The target was Immunity protein 74 from Bacillota, possibly a single domain of it: MKITGGSNYIKFDLENGYVLKANGEMLVGNKFAVYRDSMKFWEAPHQNEEITEAQIIDIIEKVKRNTSNGTVQILFD

The starting antibody Fv, numbered sequentially along each chain, was: VH: EVQLLESGGGLVQPGGSLRLSCAASGFTLSSYRMAWVRQAPGKGLEWVSLLFSYIREPYYADSVKGRFTISRDNSKNTLFLQMNRLRVEDTAVYFCVRRTLDSSGYFGLWGRGTLVTVSS VL: DIQMTQSPSTLSASVGDRVTMTCRASQTIYNRLAWYQQKPGKAPKLLIYQVSIRQSGIPSRFSGSGSGTEFTLTISSLQPDDVATYYCQQKLSLITFGLGTKVEIK

Modelled complex:
């Protein structure tokens, strides 16, 4: 899973054709807070599919297992 | 009806302490990102502190860090601001604020405010 | 810190006038800007977020525009109920408010 983003969003690329853009905010101490309630729809071509709670949990667990997400710690809120 | 009601303001000496309360009604406080924002008399707005819904770590403006503590009691549906080592420049109306849930996270619901006066 | 500069500090206009006020950021904040209205003795009220999106219940005479570093709040026809101080706020890095524009009726 590849993680990219800007100052108020993050993208979770599952590397299987599915990419989720989620909103959030940069915090002090090289942290980014992802708004869980913005994790809803996949990007094109899968934009008609809504992400499930199980898929949200899977992304969260993949982030927790990947402690080497560069210099930014990702938190989910 | 969805409301925020602050209390606990008053007159206090420099170096003193005060605890503000914000009672939430019509919604579950722990499901929202919350904040304190203050306004000195005749001045503009200044954010003071942020509390997230799930993330445990609170955040503070540099001007209050180490002196103020934001917390909540979910059983009472109440947000708190503990203010220690108060200074004259902390004199302000303190607003309890609920942030919007969507991607914006702006300050959508405000309480009426409670006045804190720090004066000898 | 991202500094927000509002101008003018005070604006005097007649009922029915088109009123324009500006907010300038010290660096690009993209579209991460909101406008608040505050009447004397009252709490602020969210008017516009993401530059141009009106909050529910806000009259259509209020509009926002701009991008990057320069943003504008416009009241197309000033009403007596619009006498207030208006604040801009950035949400790109932490939270910063402008110092406000006070709108008066002459």
């Amino acid at each position: 899973m590849k993680i990219t983003g800007g100052s108020n969003y993050i993208k979770f690329d599952l590397e299987n054709g599915y990419v989720l853009k989620a909103n959030g905010e940069m915090l002090v101490g090289n942290k980014f807070a992802v708004y869980r309630d913005s994790m809803k729809f996949w990007e094109a071509p899968h934009q008609n599919e809504e992400i499930t709670e199980a898929q949200i949990i899977d992304i969260i667990e993949k982030v927790k297992r990947n402690t080497s997400n560069g210099t930014v710690q990702i938190l989910f809120d | 009806e969805v409301q925020l009601l602050e209390s606990g303001g008053g007159l206090v000496q420099p170096g003193g302490s005060l605890r503000l309360s914000c009672a939430a009604s019509g919604f579950t406080l722990s499901s929202y990102r919350m904040a304190w924002v203050r306004q000195a008399p005749g001045k503009g707005l200044e954010w003071v502190s942020l509390l997230f819904s799930y993330i445990r770590e609170p955040y503070y403006a540099d001007s209050v860090k180490g002196r103020f503590t934001i917390s909540r009691d979910n059983s009472k549906n109440t947000l708190f601001l503990q203010m220690n080592r108060l200074r004259v420049e902390d004199t302000a109306v303190y607003f309890c604020v609920r942030r919007t849930l969507d991607s914006s996270g702006y300050f959508g619901l405000w309480g009426r405010g409670t006045l804190v006066t720090v004066s000898s | 810190d991202i500094q927000m500069t509002q101008s003018p500090s005070t604006l005097s206009a007649s009922v029915g006038d088109r009123v324009t006020m500006t907010c300038r950021a010290s660096q690009t904040i993209y579209n991460r800007l909101a406008w608040y209205q505050q009447k004397p003795g009252k709490a602020p009220k969210l008017l516009i977020y993401q530059v141009s999106i009106r909050q529910s219940g806000i009259p259509s005479r209020f509009s926002g525009s701009g991008s990057g570093t320069e943003f504008t709040l416009t009241i197309s026809s000033l009403q007596p109920d619009d006498v207030a101080t208006y604040y801009c706020q950035q949400k790109l890095s932490l939270i910063t408010f402008g110092l406000g524009t006070k709108v008066e009726i002459k």

All structures and binding effects were computed, not measured, and may be mistaken.

## Variant 1

The first mutations were VH Gly105Pro/VL Leu94Gly. VH Gly105 had no consistent target contact, and VL Leu94 grazed target Val28. With both in place, predicted binding was about the same as for the parent sequence, which was kept. The proline brushed target Glu25 and Tyr35, and the glycine made no steady contact. Several contacts appeared elsewhere, including a hydrogen bond from VH Arg99 to target Tyr35, without net benefit.

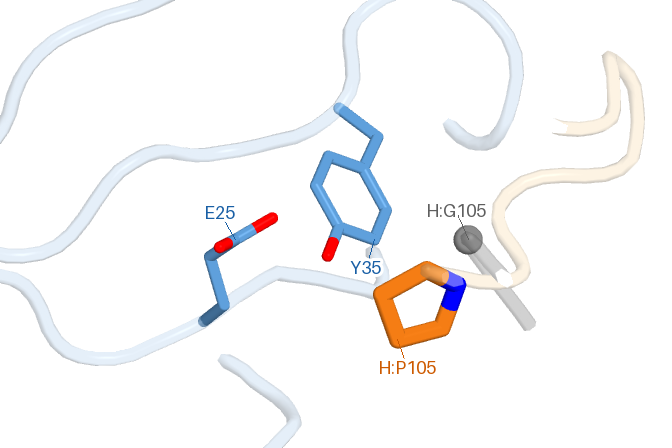
VH Gly105Pro near target Glu25 and Tyr35, with the old side chain in gray, the new in orange and target residues in blue. In every panel, a dashed line is a polar contact in that particular model; the text counts only contacts that most of the models share.

## Variant 2

The binder was changed by VH Ser103Val/VL Asn31Asp. VH Ser103 packed against and hydrogen-bonded to target Asn23, while VL Asn31 had no steady contact. No net effect on binding was predicted, and neither mutation was kept. The valine only brushed target Asn23, and the aspartate target Asn8, so the serine's hydrogen bond appeared dispensable.

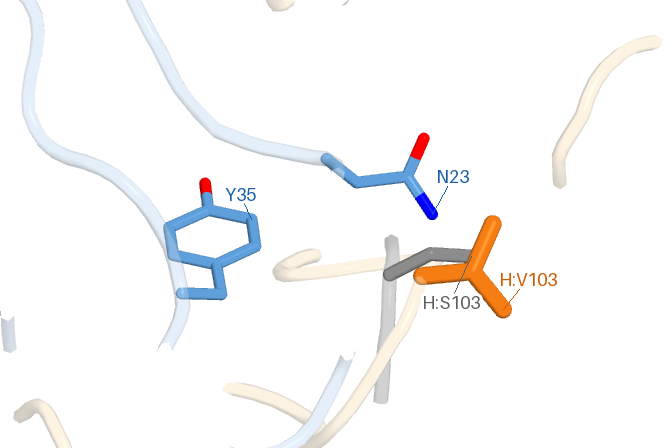
VH Ser103Val with target Asn23 and Tyr35.

## Variant 3

This variant carried VH Phe52Ile/Ser53Glu in CDR-H2. VH Phe52 rested against target Glu25, Leu27, Ala33 and Asp77, and VH Ser53 bonded to Asp77 through both backbone and side chain. The variant greatly underperformed the parent sequence in predicted binding and was discarded. No reliable complex emerged. Losing the broad ring or placing a carboxylate beside target Asp77 could each have been responsible.

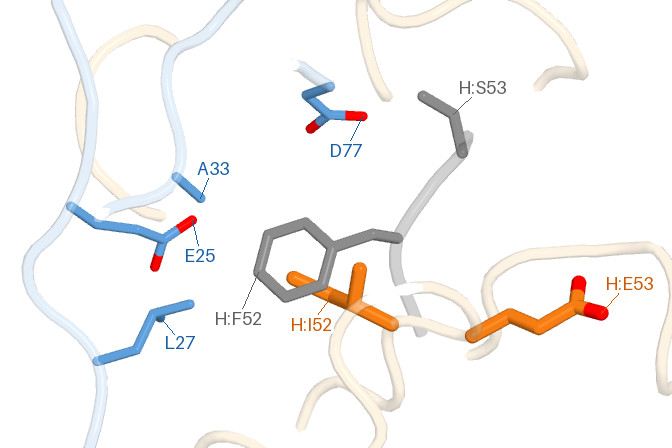
VH Phe52Ile/Ser53Glu with target Glu25, Leu27, Ala33 and Asp77.

## Variant 4

VH Ser103Val/VL Ser93Leu replaced one serine bonded to target Asn23 and another without a steady contact. The predicted effect was stronger binding, and this variant became the parent sequence. VL Leu93 lay against target Met26, Leu27 and Val28, VH Val103 packed on Asn23, and VH Leu101 gained contact with Asp37. Since the valine had brought no gain in variant 2, covering this hydrophobic stretch with leucine was the more plausible cause, although it was never tested alone.

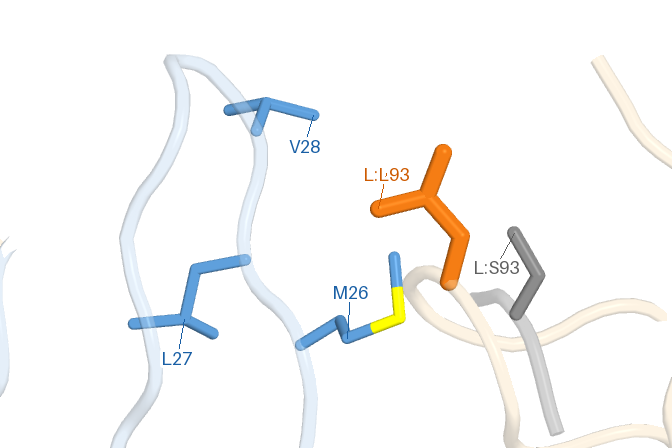
VL Ser93Leu with target Met26, Leu27 and Val28.

## Variant 5

In VH Glu57Gln/VL Leu92Phe, the original glutamate formed a salt bridge with target Lys31, and the leucine grazed target Ser7 and Met26. With these mutations, computed binding stayed level with the parent sequence, which was retained. The phenylalanine packed against both target Ser7 and Met26, but the salt bridge disappeared, as did hydrogen bonds from VH Ser53 to target Asp77 and VL Arg32 to target Asn8. Better packing may have offset the losses.

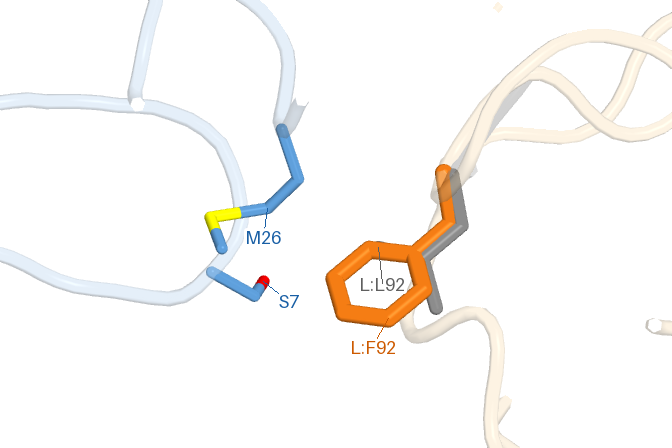
VL Leu92Phe with target Ser7 and Met26.

## Variant 6

The next change was VH Arg33Asn/Tyr54Arg. VH Arg33 packed on target Tyr35, formed salt bridges with Asp37 and Asp77, and bonded to the Asp77 backbone. VH Tyr54 met Asp77 through packing and a backbone hydrogen bond. Severe impairment of binding was predicted, and the variant was dropped. Its placement on the target was uncertain. Asparagine, short and neutral, probably could not bridge two acids, though the second mutation may have contributed.

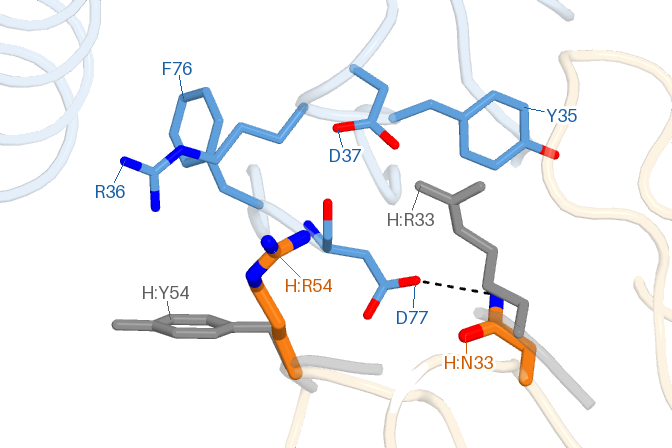
VH Arg33Asn/Tyr54Arg with target Tyr35, Arg36, Asp37, Phe76 and Asp77.

## Variant 7

VL Lys91Arg/Leu93Val altered a lysine hydrogen-bonded to target Tyr35 and the leucine covering target Met26, Leu27 and Val28. The variant underperformed the parent sequence in modelled binding and was not kept. The arginine preserved the hydrogen bond, but the valine only brushed target Met26, and VH Leu101 lost contact with target Asp37. Valine was probably too short to span the hydrophobic patch.

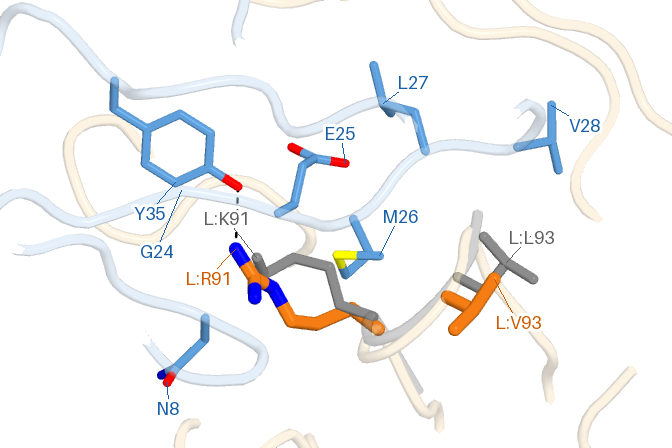
VL Lys91Arg/Leu93Val with target Asn8, Gly24 through Val28, and Tyr35.

## Variant 8

VH Tyr54Asp/VL Tyr30Ser removed two rings, which lay against target Asp77 and Ser7, respectively. The expected effect was weaker binding, so the parent sequence stood. VH Asp54 kept the backbone hydrogen bond but brought its negative charge close to target Asp77, while VL Ser30 scarcely reached target Ser7. Both repulsion and lost packing were plausible causes.

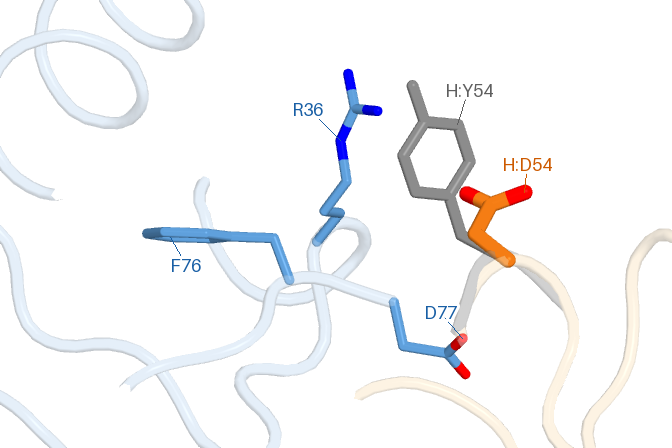
VH Tyr54Asp with target Arg36, Phe76 and Asp77.

## Variant 9

Before VH Phe52Tyr/VL Leu92Met, the phenylalanine packed on target Glu25, Leu27 and Asp77, and the leucine grazed target Ser7 and Met26. With the pair in place, predicted binding resembled that of the parent sequence, and neither was adopted. The tyrosine preserved the ring contacts and added a hydrogen bond to target Glu25. The methionine packed on target Ser7, while VH Ile55 lost target Phe76. The site apparently accommodated a hydroxyl without clear profit.

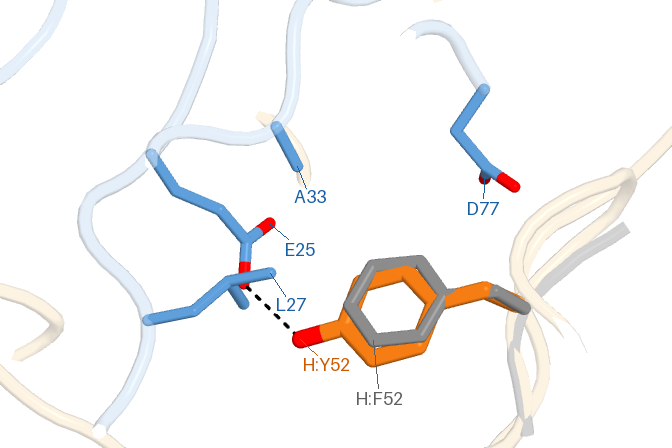
VH Phe52Tyr with target Glu25, Leu27, Ala33 and Asp77.

## Variant 10

The binder was altered by VH Phe52Pro/VL Asn31Thr, replacing the ring against target Glu25, Leu27 and Asp77 and an asparagine that brushed target Asn8. The predicted consequence was a large loss of binding, and the variant was rejected. No dependable binding mode was found. Proline probably failed to fill the ring's space and may have distorted CDR-H2.

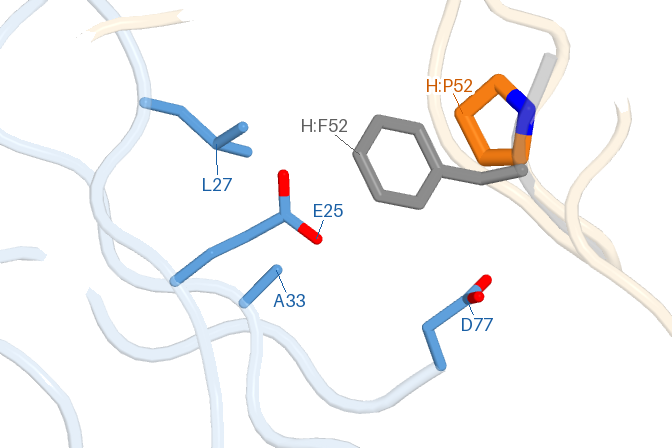
VH Phe52Pro, laid onto the parent's pose, with target Glu25, Leu27, Ala33 and Asp77.

## Variant 11

This variant combined VH Gly105Pro/VL Lys91Ala. The glycine grazed target Tyr35, to which the lysine was hydrogen-bonded. The variant matched the parent sequence in computed binding and was not carried forward. The alanine made no steady contact, and the proline brushed target Glu25 and Tyr35. As in variant 1, VH Arg99 gained a hydrogen bond to target Tyr35, perhaps compensating for the lysine.

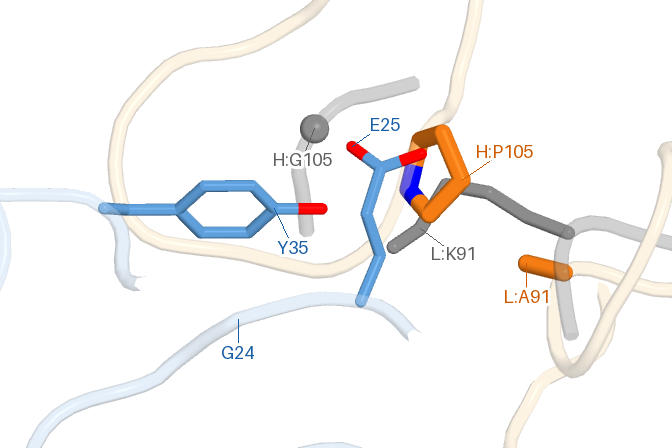
VH Gly105Pro/VL Lys91Ala with target Gly24, Glu25 and Tyr35.

## Variant 12

VH Phe52Ser/VL Leu93Glu put polar residues in place of the ring on target Glu25, Leu27 and Asp77 and the leucine on target Met26, Leu27 and Val28. The predicted effect was much weaker binding, and both were discarded. The complex could not be modelled with confidence. Serine would leave a gap, and glutamate would press a charge against nonpolar residues, so either might have sufficed.

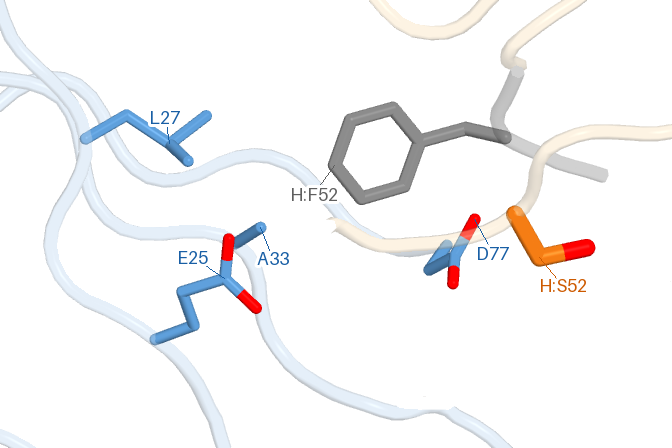
VH Phe52Ser with target Glu25, Leu27, Ala33 and Asp77.

## Variant 13

The mutations here were VH Ile55Trp/VL Leu92Met. The isoleucine packed among target Ala33, Leu75, Phe76 and Asp77 and made a backbone hydrogen bond to Asp77; the leucine grazed target Ser7 and Met26. With both changed, predicted binding fell far below that of the parent sequence, which was kept. No trustworthy pose resulted. Because the methionine had been tolerated in variant 9, the tryptophan was the likelier cause, presumably through excess bulk.

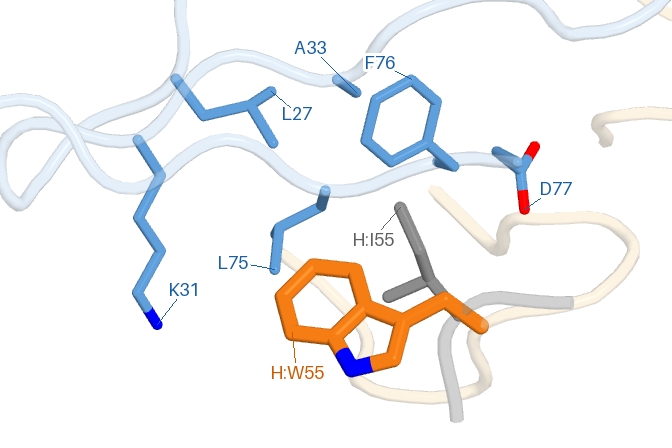
VH Ile55Trp with target Leu27, Lys31, Ala33, Leu75, Phe76 and Asp77.

## Variant 14

VH Val103Leu/VL Leu92Tyr enlarged the valine packed on target Asn23 and the leucine beside target Ser7 and Met26. No net change in binding was computed, and the parent sequence remained. VH Leu103 only brushed target Asn23, VL Tyr92 packed on target Ser7, and VH Leu101 lost target Asp37. Both mutated positions seemed permissive.

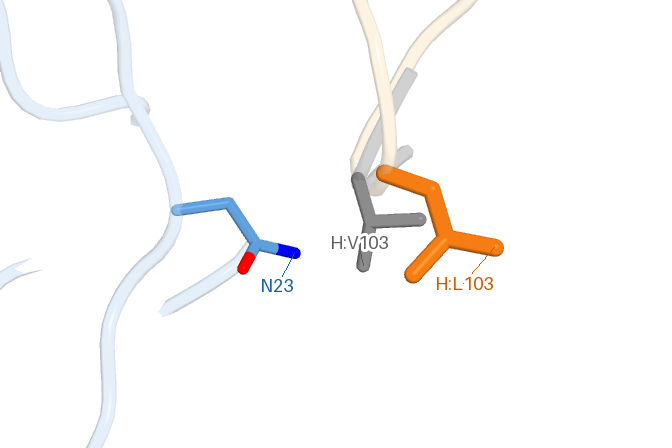
VH Val103Leu with target Asn23.

## Variant 15

This binder carried VH Arg33Leu/Ile55Trp. The arginine bridged target Asp37 and Asp77, and the isoleucine sat among target Ala33, Leu75, Phe76 and Asp77. The variant fell far short of the parent sequence in predicted binding and was dropped. Its orientation on the target was unresolved. Leucine cannot form salt bridges, but the tryptophan was already suspect, so the arginine's contribution could not be separated.

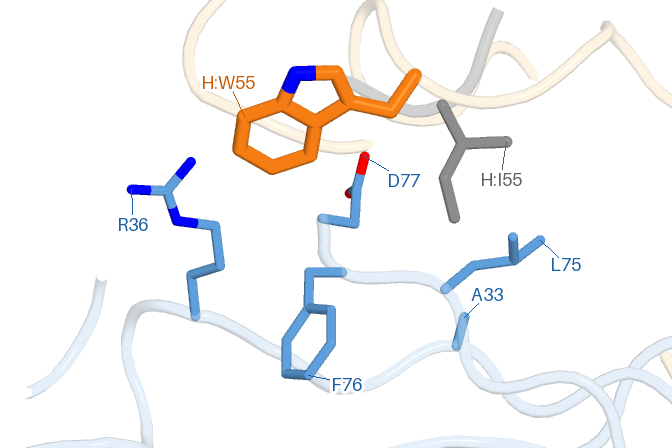
VH Ile55Trp, laid onto the parent's pose, with target Ala33, Arg36, Leu75, Phe76 and Asp77.

## Variant 16

VH Phe52Tyr/VL Arg32Asp changed the ring against target Glu25, Leu27 and Asp77 and an arginine that packed on and hydrogen-bonded to target Asn8. The predicted effect was much stronger binding, and this variant became the parent sequence. VL Asp32 kept both contacts with target Asn8 and added a hydrogen bond to Ser7. As in variant 9, VH Tyr52 bonded to target Glu25 and VH Ile55 lost target Phe76. That earlier neutral result pointed to the aspartate, whose short carboxylate could accept hydrogen bonds from the target's polar loop, although the two mutations may have cooperated.

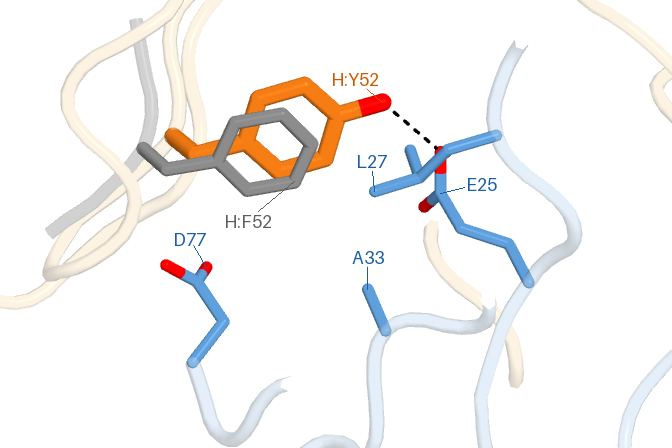
VH Phe52Tyr with target Glu25, Leu27, Ala33 and Asp77.

## Variant 17

VH Ile55His/VL Tyr30Ser replaced the isoleucine against target Ala33, Leu75 and Asp77 and the tyrosine on target Ser7. With these in place, modelled binding was far weaker than for the parent sequence, and neither was kept. No credible complex was obtained. A polar ring probably suited the isoleucine's largely nonpolar site poorly, though the serine had also appeared in variant 8, where predicted binding declined.

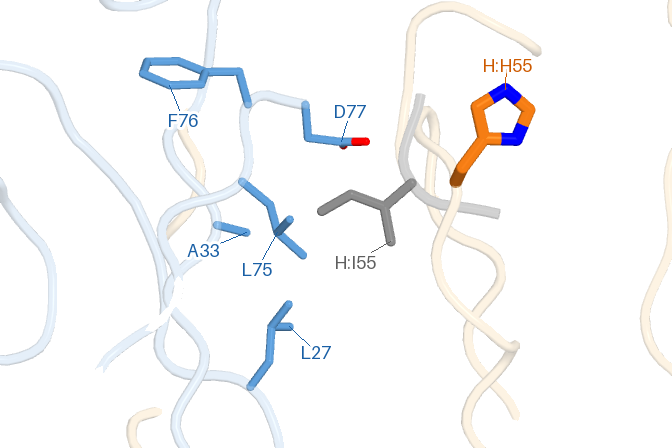
VH Ile55His, laid onto the parent's pose, with target Leu27, Ala33, Leu75, Phe76 and Asp77.

## Variant 18

The binder was changed by VH Ser53Pro/VL Leu92Ala. The serine made backbone and side-chain hydrogen bonds to target Asp77, and the leucine packed on target Met26. Severe impairment of binding was predicted, and the parent sequence was retained. Both new residues barely reached their partners, while VH Tyr52 lost target Leu27 and VH Glu57 lost target Lys31. Proline has neither a backbone NH nor a hydroxyl and probably unsettled CDR-H2, though the smaller alanine may have added to the loss.

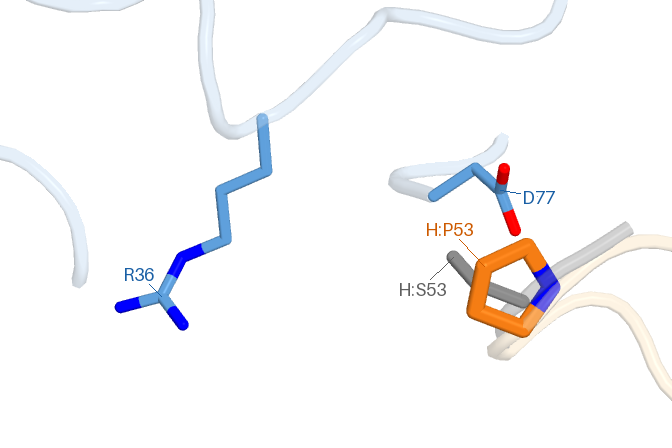
VH Ser53Pro with target Arg36 and Asp77.

## The final design

The best design was variant 16, carrying VH Phe52Tyr/Ser103Val and VL Arg32Asp/Ser93Leu. It was predicted to bind far better than the starting Fv, with moderate confidence in the modelled interface.

Its sequence was: VH: EVQLLESGGGLVQPGGSLRLSCAASGFTLSSYRMAWVRQAPGKGLEWVSLLYSYIREPYYADSVKGRFTISRDNSKNTLFLQMNRLRVEDTAVYFCVRRTLDVSGYFGLWGRGTLVTVSS VL: DIQMTQSPSTLSASVGDRVTMTCRASQTIYNDLAWYQQKPGKAPKLLIYQVSIRQSGIPSRFSGSGSGTEFTLTISSLQPDDVATYYCQQKLLLITFGLGTKVEIK

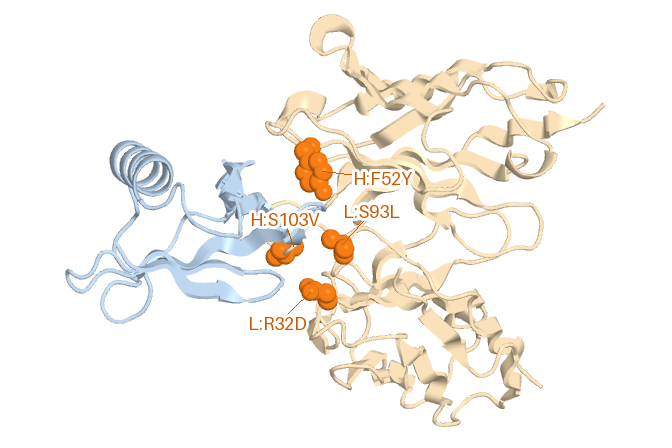
The final complex, with the target in pale blue, the binder in pale orange and side chains differing from the start as orange spheres.

The predictions favored an interface centered on target Asp77, with VH Arg33 bridging it to target Asp37 and the backbone of VH residues 53 to 55 supplying hydrogen bonds. Around this center they favored an aromatic ring at VH 52, serine at VH 53, tyrosine at VH 54 and the compact, hydrophobic isoleucine at VH 55. On the light chain, they favored a leucine at VL 93 long enough to cover target Met26 through Val28, and aspartate at VL 32 facing target Ser7 and Asn8. VH 103 and 105 tolerated substitution, and VL 92 accepted several large side chains.

Because mutations came in pairs, each preference remained an inference. The predictions argued against removing VH Arg33 or the rings at VH 52 and VL 30, placing acids beside target Asp77, introducing proline at VH 52 or 53, putting tryptophan or histidine at VH 55, and shortening or charging VL 93.